# Designing a nanobody against a betaproteobacterial cyclase/dehydrase

The target is a cyclase/dehydrase from Betaproteobacteria.

Target sequence: MQVRRSALVARPASHLFDLIEGAEHYPAFLPWCAGATILVRDDSVVSADISIRFKGMGFEIRTRNPKRRPEFMAIYLERGPFRRFYGEWQLKVLAEDACKVNFLLDYEFDSAVMTRMAGPVFDKIADKLVDAFVQRAIDVPPPVLAPTAPAEAPRAPDADWPPP

Starting nanobody, numbered sequentially: QVQLQESGGGLVQPGGSLRLSCAASGFTINRVALRWYRQAPGEEREFVAFISWSEDFTNYADSVKGRFTISRDNGKNTLYLQMNSLKPEDTAVYFCVAQFGVYDRSWGQGTQVTVSS

All structures and binding outcomes here are predicted by computation, not measured in a laboratory.

## Phe57Asp

The starting nanobody is the first parent, meaning the best design so far. Its CDR2 residue Phe57 rests against target Arg68, Phe72 and Trp161. Would you class Phe57Asp as affinity-enhancing, affinity-reducing or neutral?

It is predicted to be strongly affinity-reducing, and the parent stays. No reliable binding pose emerges, probably because a small, charged side chain cannot replace a ring among aromatic neighbours.

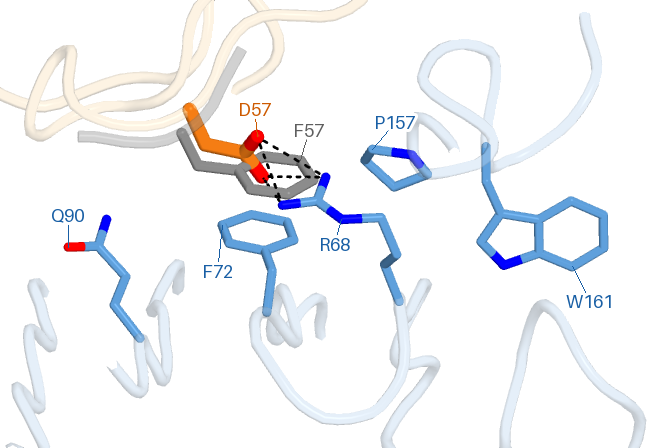
Phe57Asp near target Arg68, Phe72 and Trp161, with the old side chain gray, the new one orange and target residues blue. Here and below, any dashes link polar atoms that lie close in one sampled model; the text follows the consensus of the predictions, so the two can differ.

## Gly101Arg

In CDR3, Gly101 only grazes target Tyr76. Does Gly101Arg undermine what the parent does well?

No, it builds on it with a large predicted gain, and this design becomes the parent. Arg101 hydrogen-bonds to the backbone of target Phe82. Binder Val102 gains a backbone-to-backbone hydrogen bond with target Leu77, while binder Tyr103 loses its bond to target Glu78. The new bonds plausibly anchor the loop better.

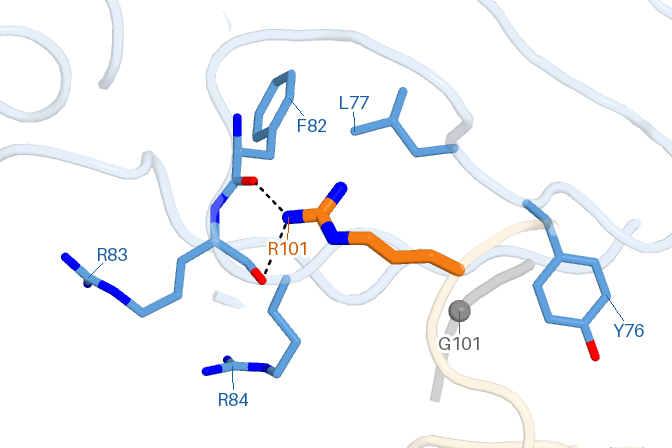
Gly101Arg with target Tyr76, Leu77 and Phe82.

## Arg31Lys and Asn59Pro

Arg31 in CDR1 forms a salt bridge with target Asp106 but lies near the like-charged target Arg84. Asn59 in CDR2 hydrogen-bonds to target Arg68 and Asp158 and touches Trp161. Are Arg31Lys and Asn59Pro together likely to harm binding?

No, the prediction is beneficial, and both swaps are kept. Lys31 retains the salt bridge without the close approach to Arg84. Pro59 gives up the hydrogen bonds but still meets Trp161. Target Pro162 gains contact with binder Phe47 and loses a hydrogen bond from binder Arg105. Less repulsion or a stiffer backbone could help, though neither swap can be credited alone.

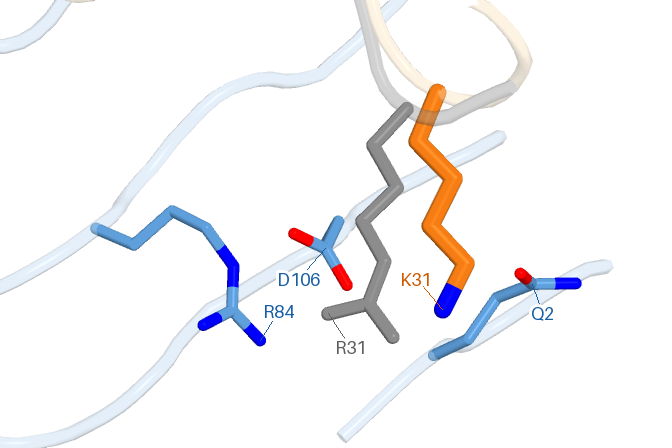
Arg31Lys with target Gln2, Arg84 and Asp106.

## Val32Ile

Val32 in CDR1 brushes target Tyr86. Does Val32Ile show enhanced affinity over the parent?

Yes, predicted affinity is enhanced, and the swap carries forward. The larger Ile32 still only brushes Tyr86, so the contacts do not explain the gain.

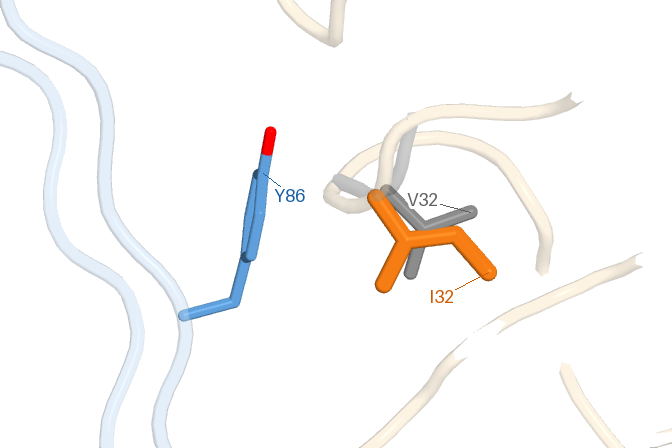
Val32Ile beside target Tyr86.

## Ser54Ile

Ser54 in CDR2 hydrogen-bonds to target Gln90 and, through its backbone, to target Glu88. Does Ser54Ile improve complementarity at the interface?

No, modelled binding worsens sharply, so serine stays. Ile54 lies against target Gln90 and Leu104, but the hydrogen bonds are gone. Greasy contact seems a poor substitute for a compact polar fit here.

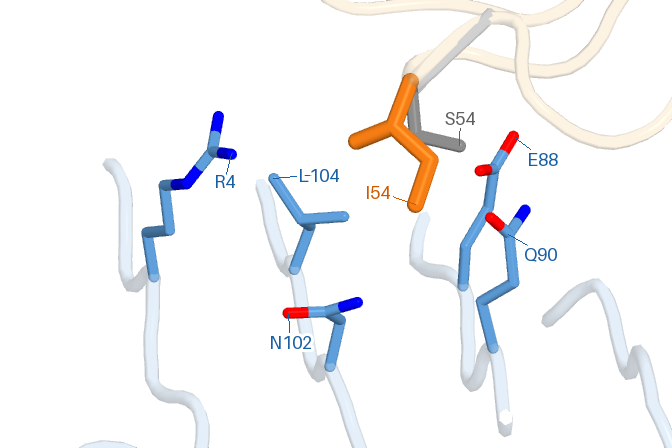
Ser54Ile with target Glu88, Gln90 and Leu104.

## Tyr103Glu

Tyr103 in CDR3 leans on target Glu78. What is the binding verdict on Tyr103Glu?

The verdict is indifferent, with no real change predicted, and the parent stands. Glu103 puts a negative charge near Glu78 at little apparent cost, suggesting that this position contributes little.

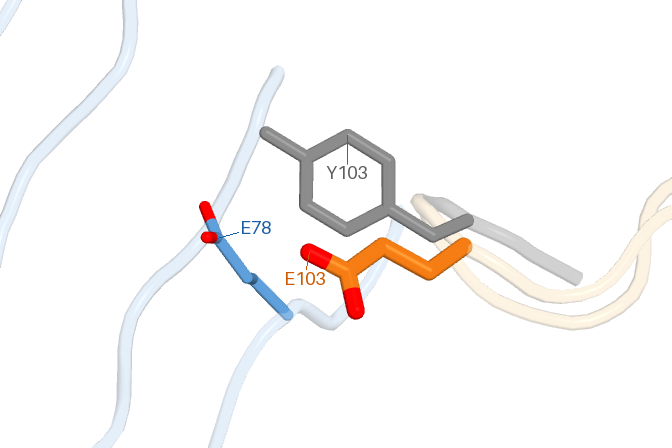
Tyr103Glu beside target Glu78.

## Ser54Asn and Tyr103Phe

Binder Ser54 bonds to target Glu88 and Gln90, while binder Tyr103 touches target Glu78. Is Ser54Asn with Tyr103Phe affinity-enhancing, affinity-reducing or neutral?

The pair is computed to be heavily affinity-reducing and is dropped. The design has no dependable pose to inspect. Since position 103 tolerates glutamate, the larger side chain at 54 is the likelier cause, though it is not tested alone.

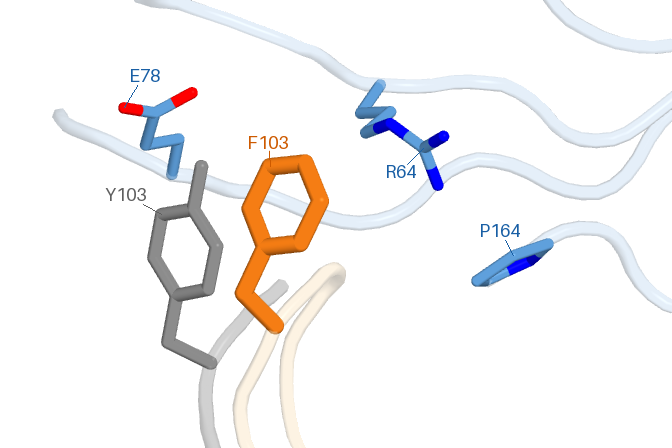
Tyr103Phe laid onto the parent's pose, with target Arg64, Glu78 and Pro164.

## Ser54Thr and Phe57Leu

Alongside the bonds from binder Ser54 to target Glu88 and Gln90, binder Phe57 contacts target Arg68, Glu71, Phe72 and Trp161. Do Ser54Thr and Phe57Leu undermine the parent's strengths?

Yes, they badly undermine predicted binding, and neither is kept. The nanobody cannot be placed with confidence. Threonine's extra methyl may crowd the turn, or leucine may cover too little of the aromatic patch.

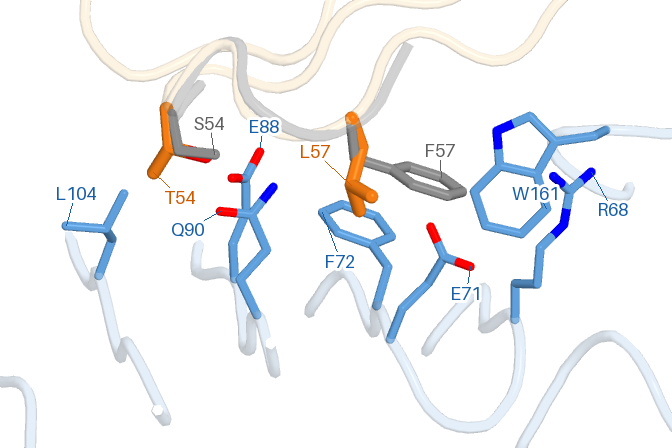
Ser54Thr and Phe57Leu laid onto the parent's pose, with target Phe72, Glu88, Gln90 and Trp161.

## Trp53Gln

Trp53 in CDR2 spreads over target Gln2, Tyr86, Glu88, Leu104, Leu105 and Asp106. Is Trp53Gln likely to be harmful?

Yes, it is expected to be very harmful, and tryptophan stays. Gln53 preserves a backbone hydrogen bond to Glu88, but its packing shrinks to Leu104. Binder Lys31 also loses its salt bridge, although binder Ala33 now meets Tyr86. The broad indole ring appears necessary to cover these strands.

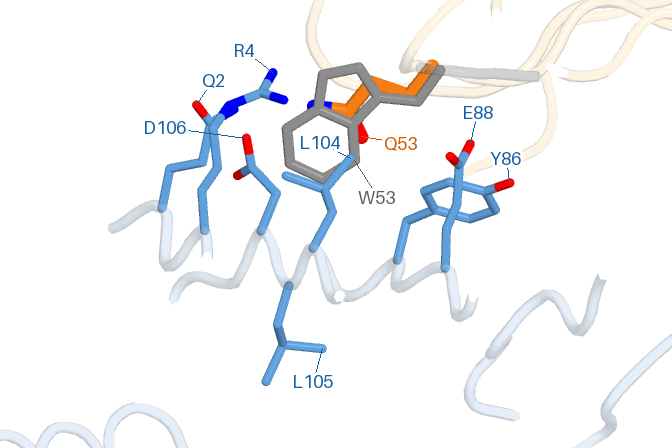
Trp53Gln with target Tyr86, Glu88, Leu104 and Asp106.

## Ser52Arg and Tyr103Phe

Ser52 in CDR2 sits against target Phe72, and binder Tyr103 against target Glu78. Does Ser52Arg with Tyr103Phe enhance affinity?

No, computed affinity is greatly diminished, and the parent remains. No convincing complex emerges. Arginine may be too long for the space serine fills, but a contribution from Tyr103Phe cannot be excluded.

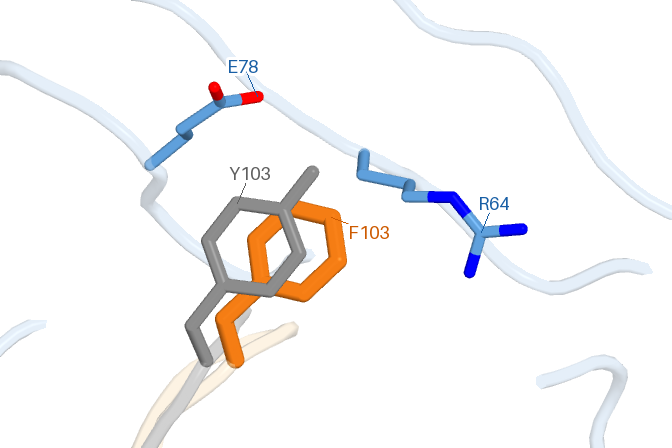
Tyr103Phe laid onto the parent's pose, with target Arg64 and Glu78.

## Phe50Leu

Phe50 in CDR2 nestles against target Phe72 and Trp161. Does Phe50Leu make the surfaces fit better?

No, predicted binding becomes much worse, and the swap is discarded. Leu50 reaches Trp161 but not Phe72, and binder Phe47 and Pro59 lose their hold on Trp161. The ring probably supports a whole hydrophobic cluster.

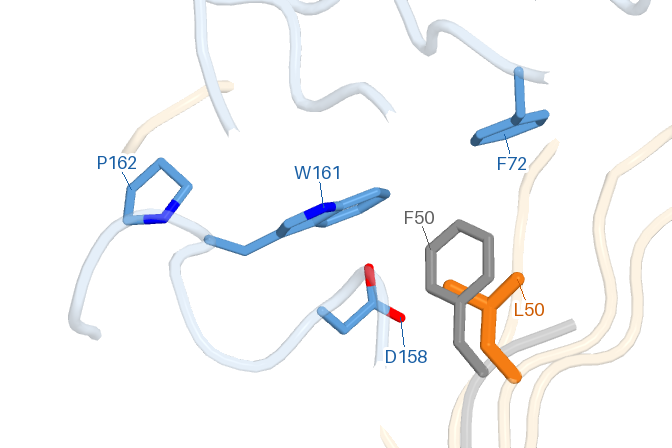
Phe50Leu with target Phe72, Trp161 and Pro162.

## Phe50Pro

The parent's Phe50 bridges target Phe72 and Trp161. What is the verdict on Phe50Pro?

It is unfavorable, with far weaker binding predicted, so phenylalanine stays. No trustworthy pose is found. Like leucine, proline lacks the aromatic face, and it may also distort the binder's strand.

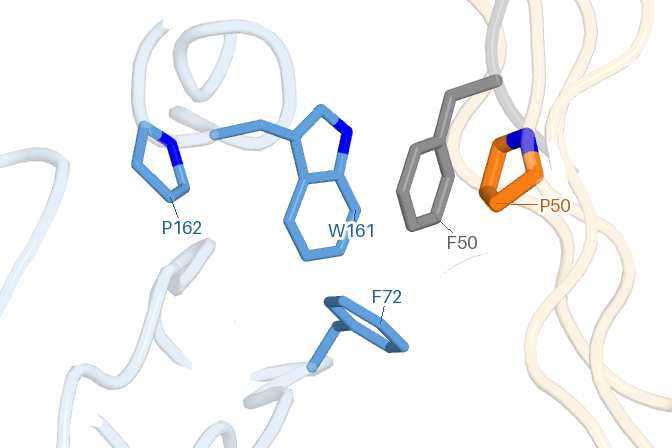
Phe50Pro with target Phe72, Trp161 and Pro162.

## Phe57His

Binder Phe57 lies against target Arg68, Glu71, Phe72 and Trp161. Does Phe57His count as affinity-enhancing, affinity-reducing or neutral?

It is modelled as affinity-reducing and is not adopted. His57 holds Glu71 and Phe72 but lets go of Arg68 and Trp161. A smaller, more polar ring seems to do only part of phenylalanine's job.

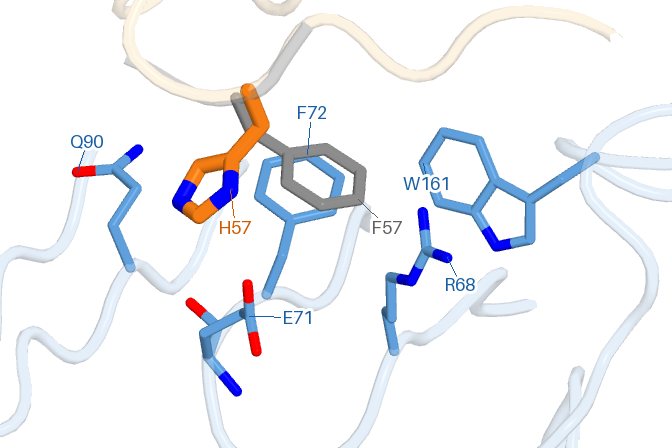
Phe57His with target Arg68, Glu71, Phe72 and Trp161.

## Tyr103Leu

Binder Tyr103 rests on target Glu78. Does Tyr103Leu undermine the parent's binding?

No, it is predicted to keep pace, though it does not displace the parent. Leu103 makes no lasting contact with the target, which again suggests that touching Glu78 from here matters little.

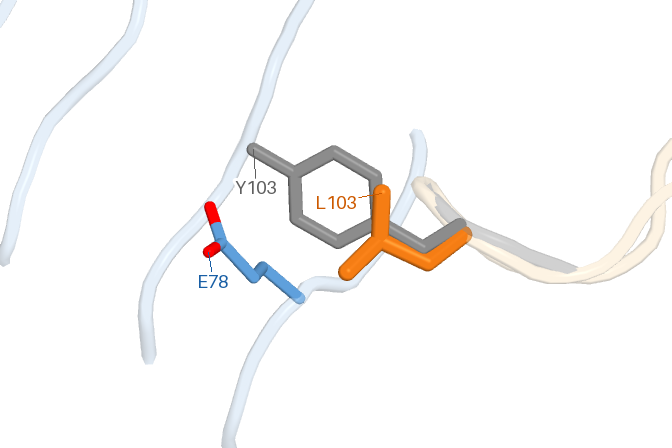
Tyr103Leu beside target Glu78.

## Asp56Ser and Phe57Asn

In CDR2, Asp56 skims target Gln90, while Phe57 covers target Arg68, Glu71, Phe72 and Trp161. Are Asp56Ser and Phe57Asn likely to hurt binding?

Yes, the predicted harm is large, and both are dropped. Ser56 makes only glancing contacts. Asn57 hydrogen-bonds to Arg68 and touches Phe72 but loses Glu71 and Trp161. The missing ring is a plausible cause, given the other swaps at 57, although this design does not isolate it.

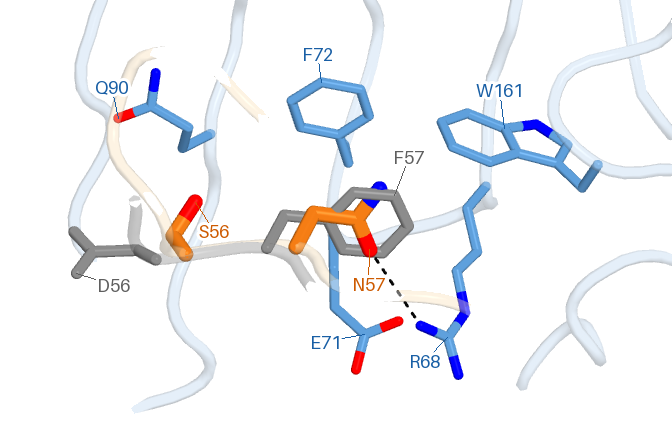
Asp56Ser and Phe57Asn with target Arg68, Phe72, Gln90 and Trp161.

## Arg35Val

Arg35 in CDR1 hydrogen-bonds to target Tyr76 and lies against target Pro162. Does Arg35Val raise affinity above the parent's?

No, expected affinity is diminished, so arginine stays. Val35 has no stable target contact, presumably because it is too short and its side chain cannot hydrogen-bond.

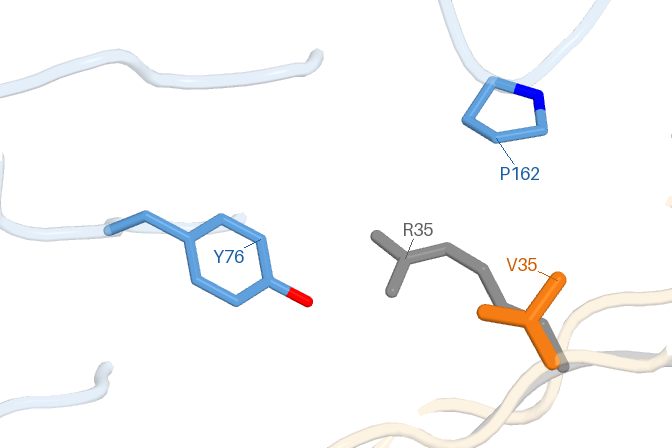
Arg35Val with target Tyr76 and Pro162.

## Phe57Trp and Val102Trp

Binder Phe57 meets target Arg68, Glu71, Phe72 and Trp161, while Val102 in CDR3 touches target Arg64, Tyr76, Leu77 and Glu78. Do Phe57Trp and Val102Trp improve complementarity?

No, computed binding worsens, and the parent is retained. Trp57 loses Trp161. Trp102 keeps the backbone bond to Leu77 and extends to target Pro66, Pro163 and Pro164, while binder Lys31 loses a hydrogen bond to target Gln2. Either bulky ring might disturb the fit.

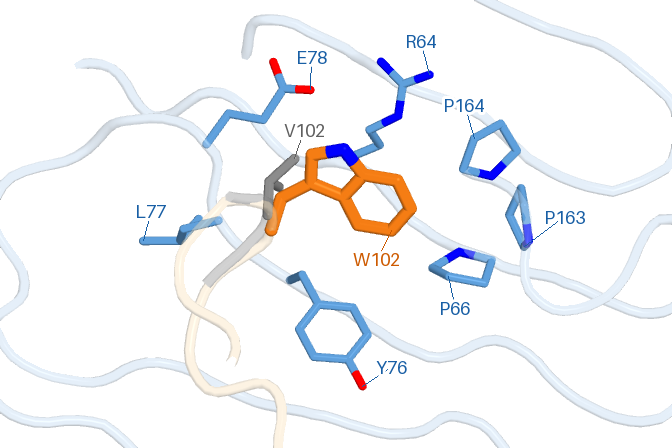
Val102Trp with target Arg64, Pro66, Tyr76, Leu77 and Pro163.

## What this target wants from a binder

The best design carries Arg31Lys, Val32Ile, Asn59Pro and Gly101Arg, and is predicted to bind far better than the starting nanobody.

Its sequence: QVQLQESGGGLVQPGGSLRLSCAASGFTINKIALRWYRQAPGEEREFVAFISWSEDFTPYADSVKGRFTISRDNGKNTLYLQMNSLKPEDTAVYFCVAQFRVYDRSWGQGTQVTVSS

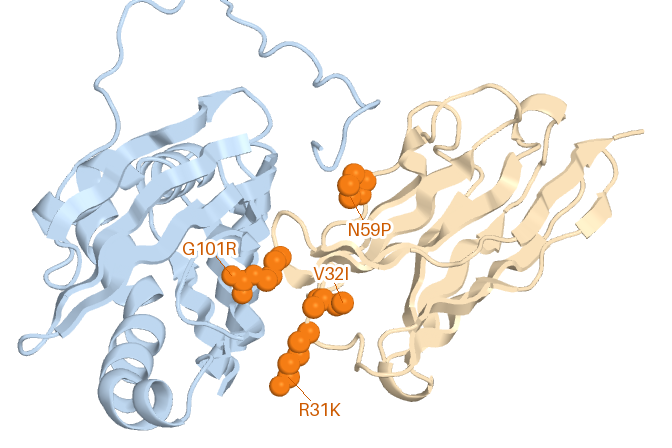
The final complex, with the target pale blue, the binder pale orange and side chains that differ from the start as orange spheres.

The predictions favor an aromatic CDR2, with Phe50 and Phe57 against target Phe72 and Trp161, and Trp53 across the strands bearing target Tyr86 and Leu104. Between these rings, they favor serine at 54, bonding to target Glu88 and Gln90, and probably a small residue at 52.

Around that core, they favor long hydrogen-bond donors: Arg101 reaching the backbone of target Phe82, and Arg35 reaching target Tyr76. Binder Val102 pairs its backbone with target Leu77. The binder's Lys31 and Pro59 are favored as a pair and Ile32 for unclear reasons, while position 103 accepts glutamate or leucine.

The predictions argue against trading the CDR2 rings for smaller or polar side chains, enlarging Ser54 or shortening Arg35. They also caution against bulk for its own sake, since tryptophans placed together at 57 and 102 reach new target residues yet lower predicted affinity.